The starting design is a 64-residue minibinder with no reliably predicted way of sitting on its target, a TLDc domain-containing protein from Rhizophagus. Every structure and effect described here is computed, and none has been confirmed by experiment.

Target sequence: MPQSFNLILRGSRDGFDAGTFHLKCDNQGATIIVAKIKGVDKIVRGYNPLDWEGRQLKSTQDSFIFSFESYDVYEGNIGRVIEPGNAIVCDPSWGPLFGNYNNDSNDLTMNAYGKWTSATNAYPSINISRKFEVEDYEVYQVVNQVDN

Starting design: MRRLSDEELIYLILATMYLSGEIRSDEQNVELLRRVLNAVRERDIPRERVRAAYERAKRRIEAQ

Predicted starting complex, target first:
Amino acid sequence: MPQSFNLILRGSRDGFDAGTFHLKCDNQGATIIVAKIKGVDKIVRGYNPLDWEGRQLKSTQDSFIFSFESYDVYEGNIGRVIEPGNAIVCDPSWGPLFGNYNNDSNDLTMNAYGKWTSATNAYPSINISRKFEVEDYEVYQVVNQVDN
Amino acid sequence: MRRLSDEELIYLILATMYLSGEIRSDEQNVELLRRVLNAVRERDIPRERVRAAYERAKRRIEAQ
């Protein structure tokens, strides 16, 4: 049951565009994303237990997004997906995309150019700005040890 | 896909907090992790269970 994780993308090292996101993250299985929001002392995270590869909507009950103030754990918000059929969208023209909704109101996503948005649809509210930029973001591959 | 255990989820979140440089007391980390687990599992997990798993995860991270 031990697990490990590997840094597979850092925006400041590798680039902030969607092409770079998919080059590094597709076919890596489960990942967790960590983004430090510019201008506030807040970090947002998203867990995708599936893969980012493809152009499709993927269902899961196990994805979640959350944010916390770095100094006060009571100022944070956490949400496991409440509409599993709308949990994860894989689209080569976008970065990470949590929460599928019409009208471009996805719950947490980065566009092709590294601009981020948030909304409340398939996940509970995480109380962050509707539009924001990041100081940096990182993606970690989540790897379970093989039992031999 | 296999669902992460509570301890695996605690380890994953805590490790990313260490790597991102988020500095908090043990009590703050336990409370944060309890809130995450309760939300993800949709149940009230006892704080003592979360603290025990947190301490194991912390030792594992610090041994790396």

Each candidate is made from and compared with the template, the best design so far.

## Candidate 1

What happens with L to R at position 19 and Q to R at position 28?

Result: The pair is predicted to be beneficial and gives the new template. R19, in the binder's first helix, rests against target Y140, though near the similarly charged target R10. R28, in the second helix, meets target V73. Neither change can be credited alone.

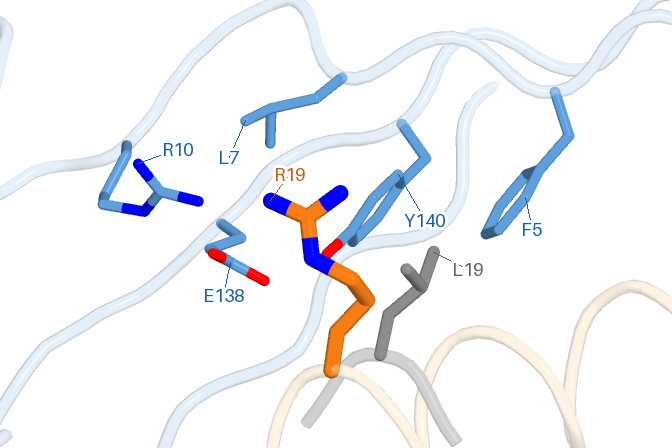
L to R at position 19 near target R10, E138 and Y140, with the old side chain gray, the new one orange and target residues blue. These views use one predicted model apiece and draw its polar contacts as dashes; a bond that most other predictions lack is treated as absent in the text.

## Candidate 2

What about L to W at position 9 with L to K at position 32?

Result: Together they are predicted to be beneficial, and both are kept. In the first helix, W9 retains leucine's contact with target F64 and adds target Y47. In the second, K32 stays against target F68 and also reaches V73. Binder R24 gains a hydrogen bond to target S70, and binder R35 meets target G76. Broader nonpolar contact from either change may explain the gain.

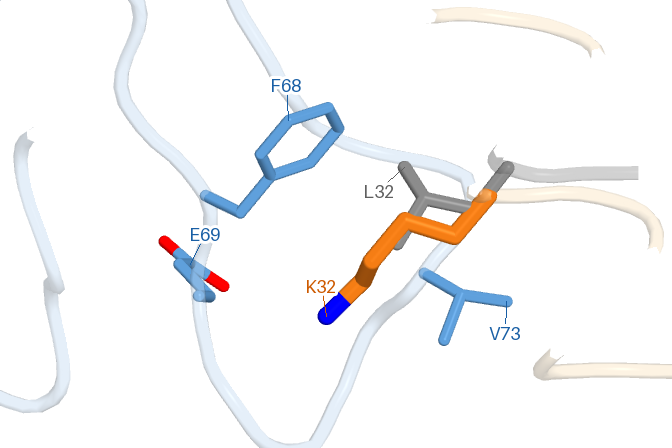
L to K at position 32, with target F68, E69 and V73.

## Candidate 3

How does L to F at position 12 fare?

Result: It is predicted to be deleterious, so the template stands. This first-helix leucine touches target F5, I32 and V142. Phenylalanine loses I32, while binder R24 and R35 lose hydrogen bonds to the target. The ring may be too bulky here.

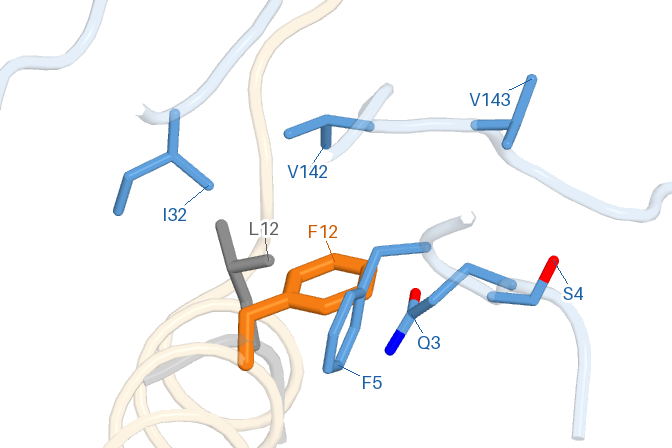
L to F at position 12, with target F5, I32 and V142.

## Candidate 4

What follows from E to K at position 8 and I to V at position 13?

Result: These first-helix changes are predicted to be neutral together and are not kept. Position 8 trades target Q145 for Q3, and the shorter V13 only grazes target F66, where isoleucine sits firmly. Gains elsewhere, including binder S20 meeting target I43, may offset the losses.

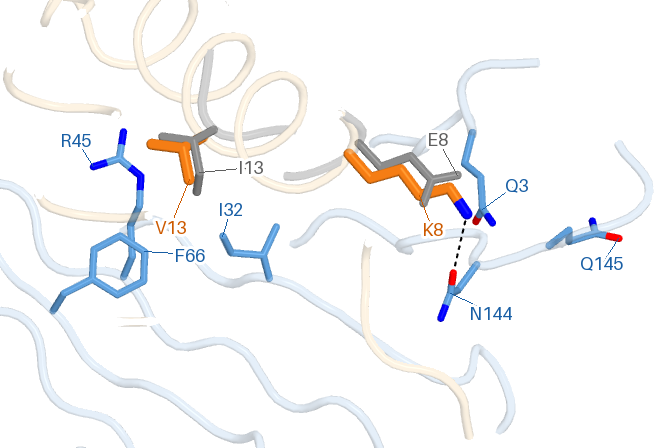
E to K at position 8 and I to V at position 13, with target Q3, R45, F66 and Q145.

## Candidate 5

What does S to T at position 20 do?

Result: The change is predicted to be beneficial and joins the template. Serine, in the first helix, only brushes target V34, I43 and R45, whereas threonine settles against I43. Its extra methyl group probably suits that nonpolar neighbor, even though binder R24 and R35 lose hydrogen bonds.

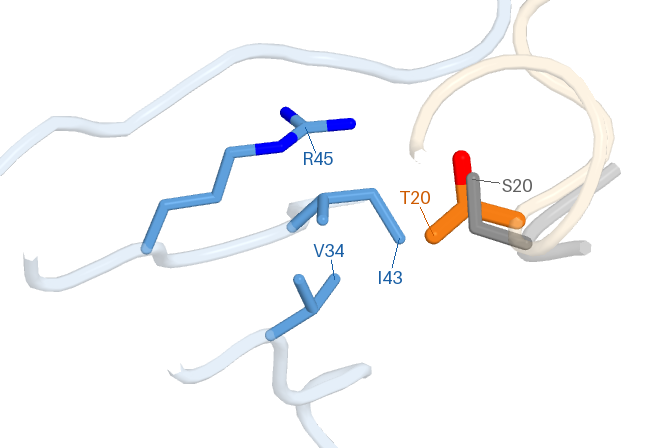
S to T at position 20, with target V34, I43 and R45.

## Candidate 6

What is the effect of L to K at position 12?

Result: Lysine is predicted to be strongly deleterious and is dropped. It keeps target F5 and V142 and hydrogen-bonds to the backbone of target S4, but loses target I32. The binder shifts, its R19 losing a hydrogen bond to target Y140 and its V36 leaving target F66. A long, charged side chain seems ill suited to this nonpolar patch.

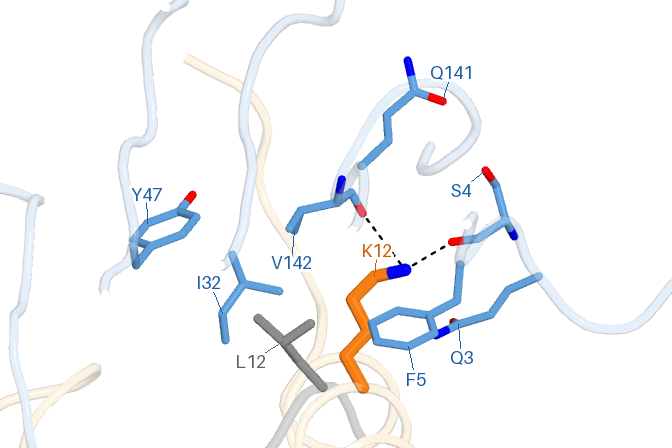
L to K at position 12, with target S4, F5, I32 and V142.

## Candidate 7

How do L to V at position 4 and V to M at position 36 fare?

Result: The combination is predicted to be deleterious and is set aside. In a binder loop, V4 only skims target Y47, which the longer leucine lies against. In the second helix, M36 meets the same target F66, F68 and I78 as valine. The binder moves, gaining contact with target F68 but separating its W9 from target F66 and its L12 from target V142. Either change could be responsible.

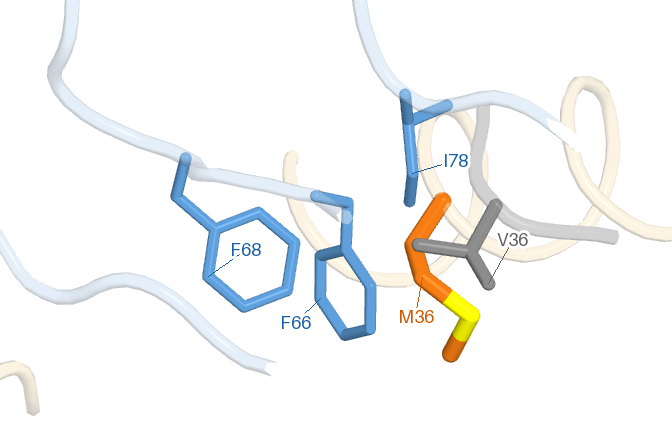
V to M at position 36, with target F66, F68 and I78.

## Candidate 8

What happens with L to A at position 12?

Result: Alanine is predicted to be beneficial and is carried forward. It keeps target F5 while giving up I32 and V142. Binder M1 now reaches target D62 and binder R35 bonds to the backbone of target V73, although binder R19 and V36 lose contacts. Given how phenylalanine and lysine fare, a small residue may let the helix seat better.

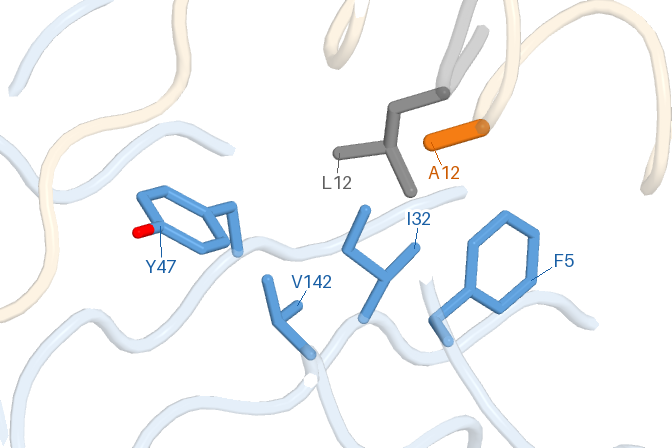
L to A at position 12, with target F5, I32, Y47 and V142.

## Candidate 9

What about E to I at position 8 with E to Y at position 42?

Result: This pair is predicted to be deleterious, leaving the template unchanged. Binder E8 has no stable partner, and isoleucine hardly reaches the target. In a binder loop, Y42 replaces glutamate's salt bridge to target R80 with a hydrogen bond and packing. Losing the charge pair is a plausible cause, though it is not tested alone.

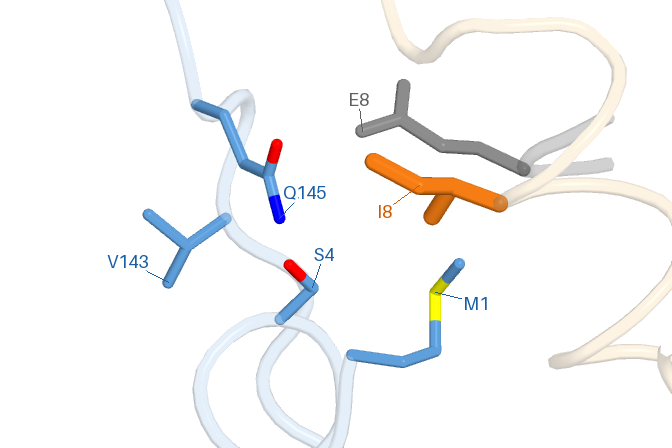
E to I at position 8, with target M1, S4, V143 and Q145.

## Candidate 10

What does V to F at position 40 do?

Result: It is predicted to be strongly deleterious, and valine stays. Both second-helix residues touch target F64 and hydrogen-bond through their backbone to target R80. Phenylalanine also leans on R80, while binder M1 leaves target D62. Crowding is possible, but the contacts do not explain so large a drop.

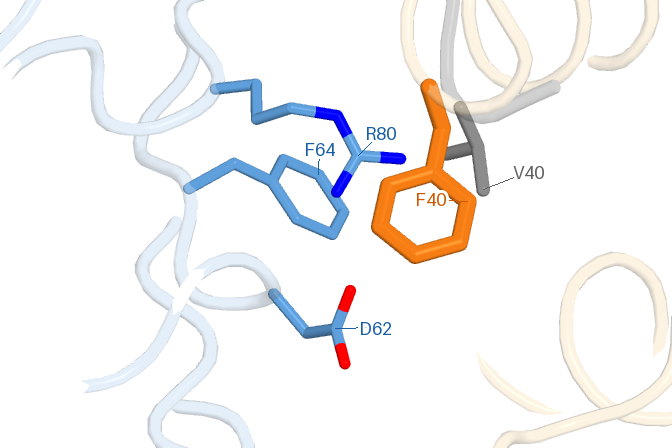
V to F at position 40, with target D62, F64 and R80.

## Candidate 11

How does R to N at position 19 turn out?

Result: Asparagine is predicted to be strongly deleterious and is discarded. Arginine lies along target E138 and forms a salt bridge with it, while the shorter, uncharged asparagine instead hydrogen-bonds to target Y140. Pairing with E138 apparently outweighs any repulsion from target R10.

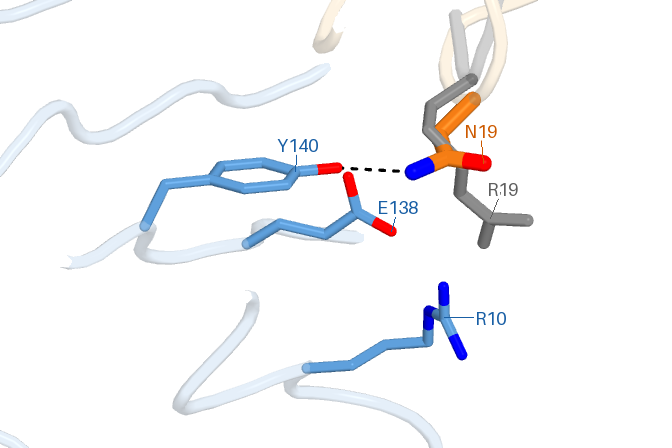
R to N at position 19, with target R10, E138 and Y140.

## Candidate 12

What comes of A to L at position 15?

Result: This change is predicted to be beneficial and enters the template. In the first helix, alanine touches target F5, whereas leucine lies against target Y140. Binder M1 also picks up target L50. Covering the tyrosine ring with a larger nonpolar side chain may account for the gain.

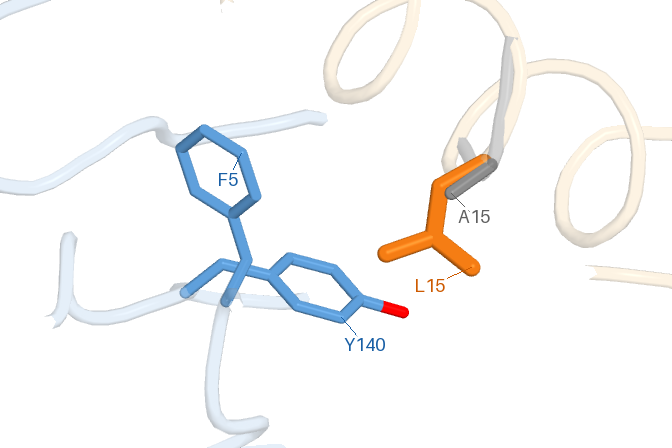
A to L at position 15, with target F5 and Y140.

## Candidate 13

What is the effect of K to F at position 32?

Result: It is predicted to be strongly deleterious, so lysine remains. Phenylalanine still meets target F68 and V73, but its ring cannot donate lysine's hydrogen bond to the backbone of target E69. Binder R2 also loses its hold on target A30, Y47 and P49, so the cost may be spread across the interface.

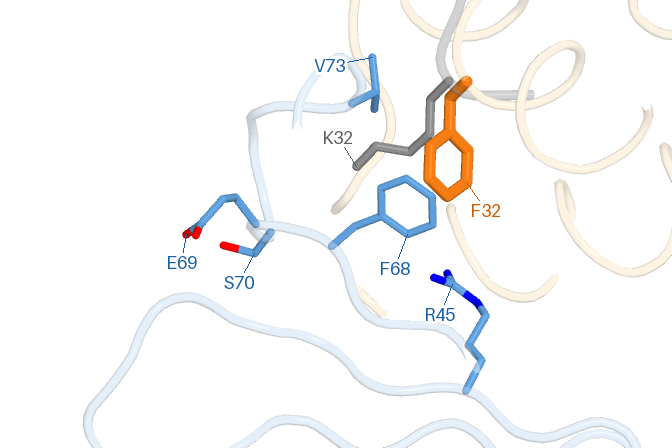
K to F at position 32, with target F68, E69 and V73.

## Candidate 14

What happens with E to R at position 31?

Result: The charge reversal is predicted to be deleterious and is not adopted. Either residue, on the second helix, makes only glancing contact with target V73 and Y74, so local contacts offer no explanation. Farther off, binder M1 loses target D62, and binder R2 loses target A30 and P49 while gaining contact with N144.

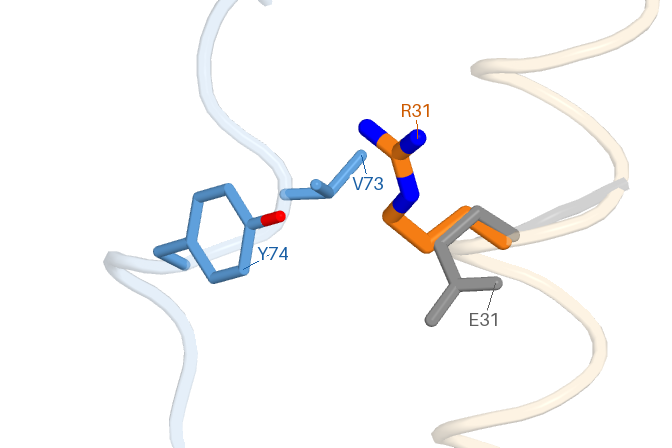
E to R at position 31, with target V73 and Y74.

## Candidate 15

How does S to T at position 5 fare?

Result: It is predicted to be neutral, and the template keeps serine. Neither residue at this loop position consistently touches the target. Binder K32 loses its hydrogen bond to target E69 without evident cost, suggesting that this bond alone does not explain lysine's value.

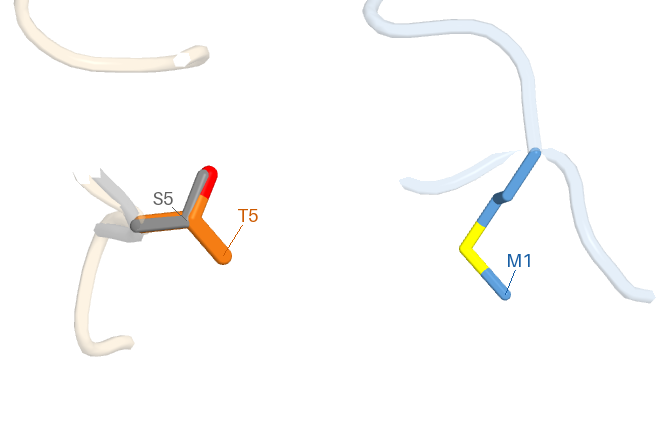
S to T at position 5, with target M1.

## Candidate 16

What does K to R at position 32 do?

Result: Arginine is predicted to be strongly deleterious and is not kept. It preserves the positive charge and the contact with target F68, but loses target V73 and the bond to target E69. Binder R2 also parts from target A30, P49 and V142. Lysine's slimmer tip may fit where arginine's broad one does not.

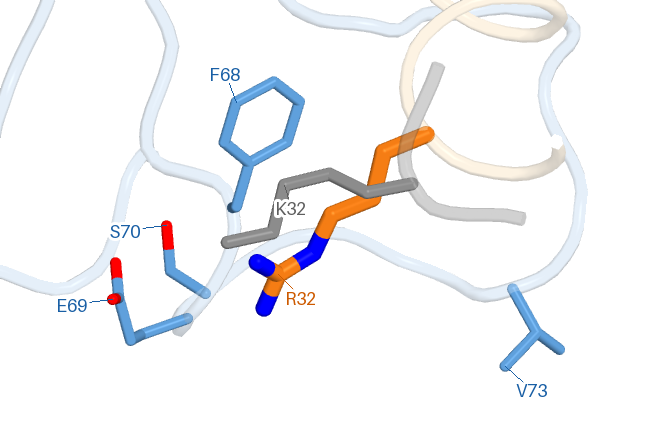
K to R at position 32, with target F68, E69, S70 and V73.

## The final design

The best design is candidate 12, predicted to bind far better than the start and with a confidently modelled interface. It carries the new residues W9, A12, L15, R19, T20, R28 and K32.

Final sequence: MRRLSDEEWIYAILLTMYRTGEIRSDERNVEKLRRVLNAVRERDIPRERVRAAYERAKRRIEAQ

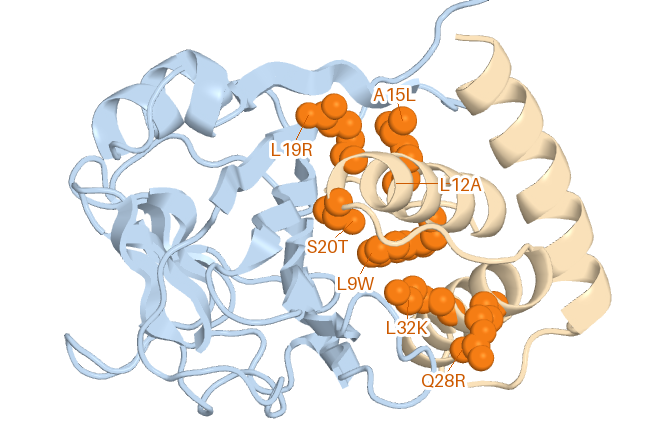
The final complex, with the target pale blue, the binder pale orange and side chains that differ from the start as orange spheres.

## What does this target want from a binder?

Along the binder's first helix, the predictions favor nonpolar groups of matched size: a small A12 against target F5, a larger L15 against target Y140, and T20 against target I43. Binder W9 covers target Y47, F64 and F66, although its contribution is never isolated. On the second helix, they favor lysine at 32 beside target F68 and V73, and a compact V40 at target F64, with binder V36 covering target F68 and I78.

The modelled interface also pairs binder R19 with target E138, binder E22 with target R45, and binder E42 with target R80. The binder's opening loop, through M1, R2 and L4, lies along target Y47, P49 and V142.

The predictions argue against bulky or positively charged residues at binder position 12, phenylalanine at 32 or 40, arginine at 31 or 32, and giving up the salt bridge at 19 or, less certainly, at 42.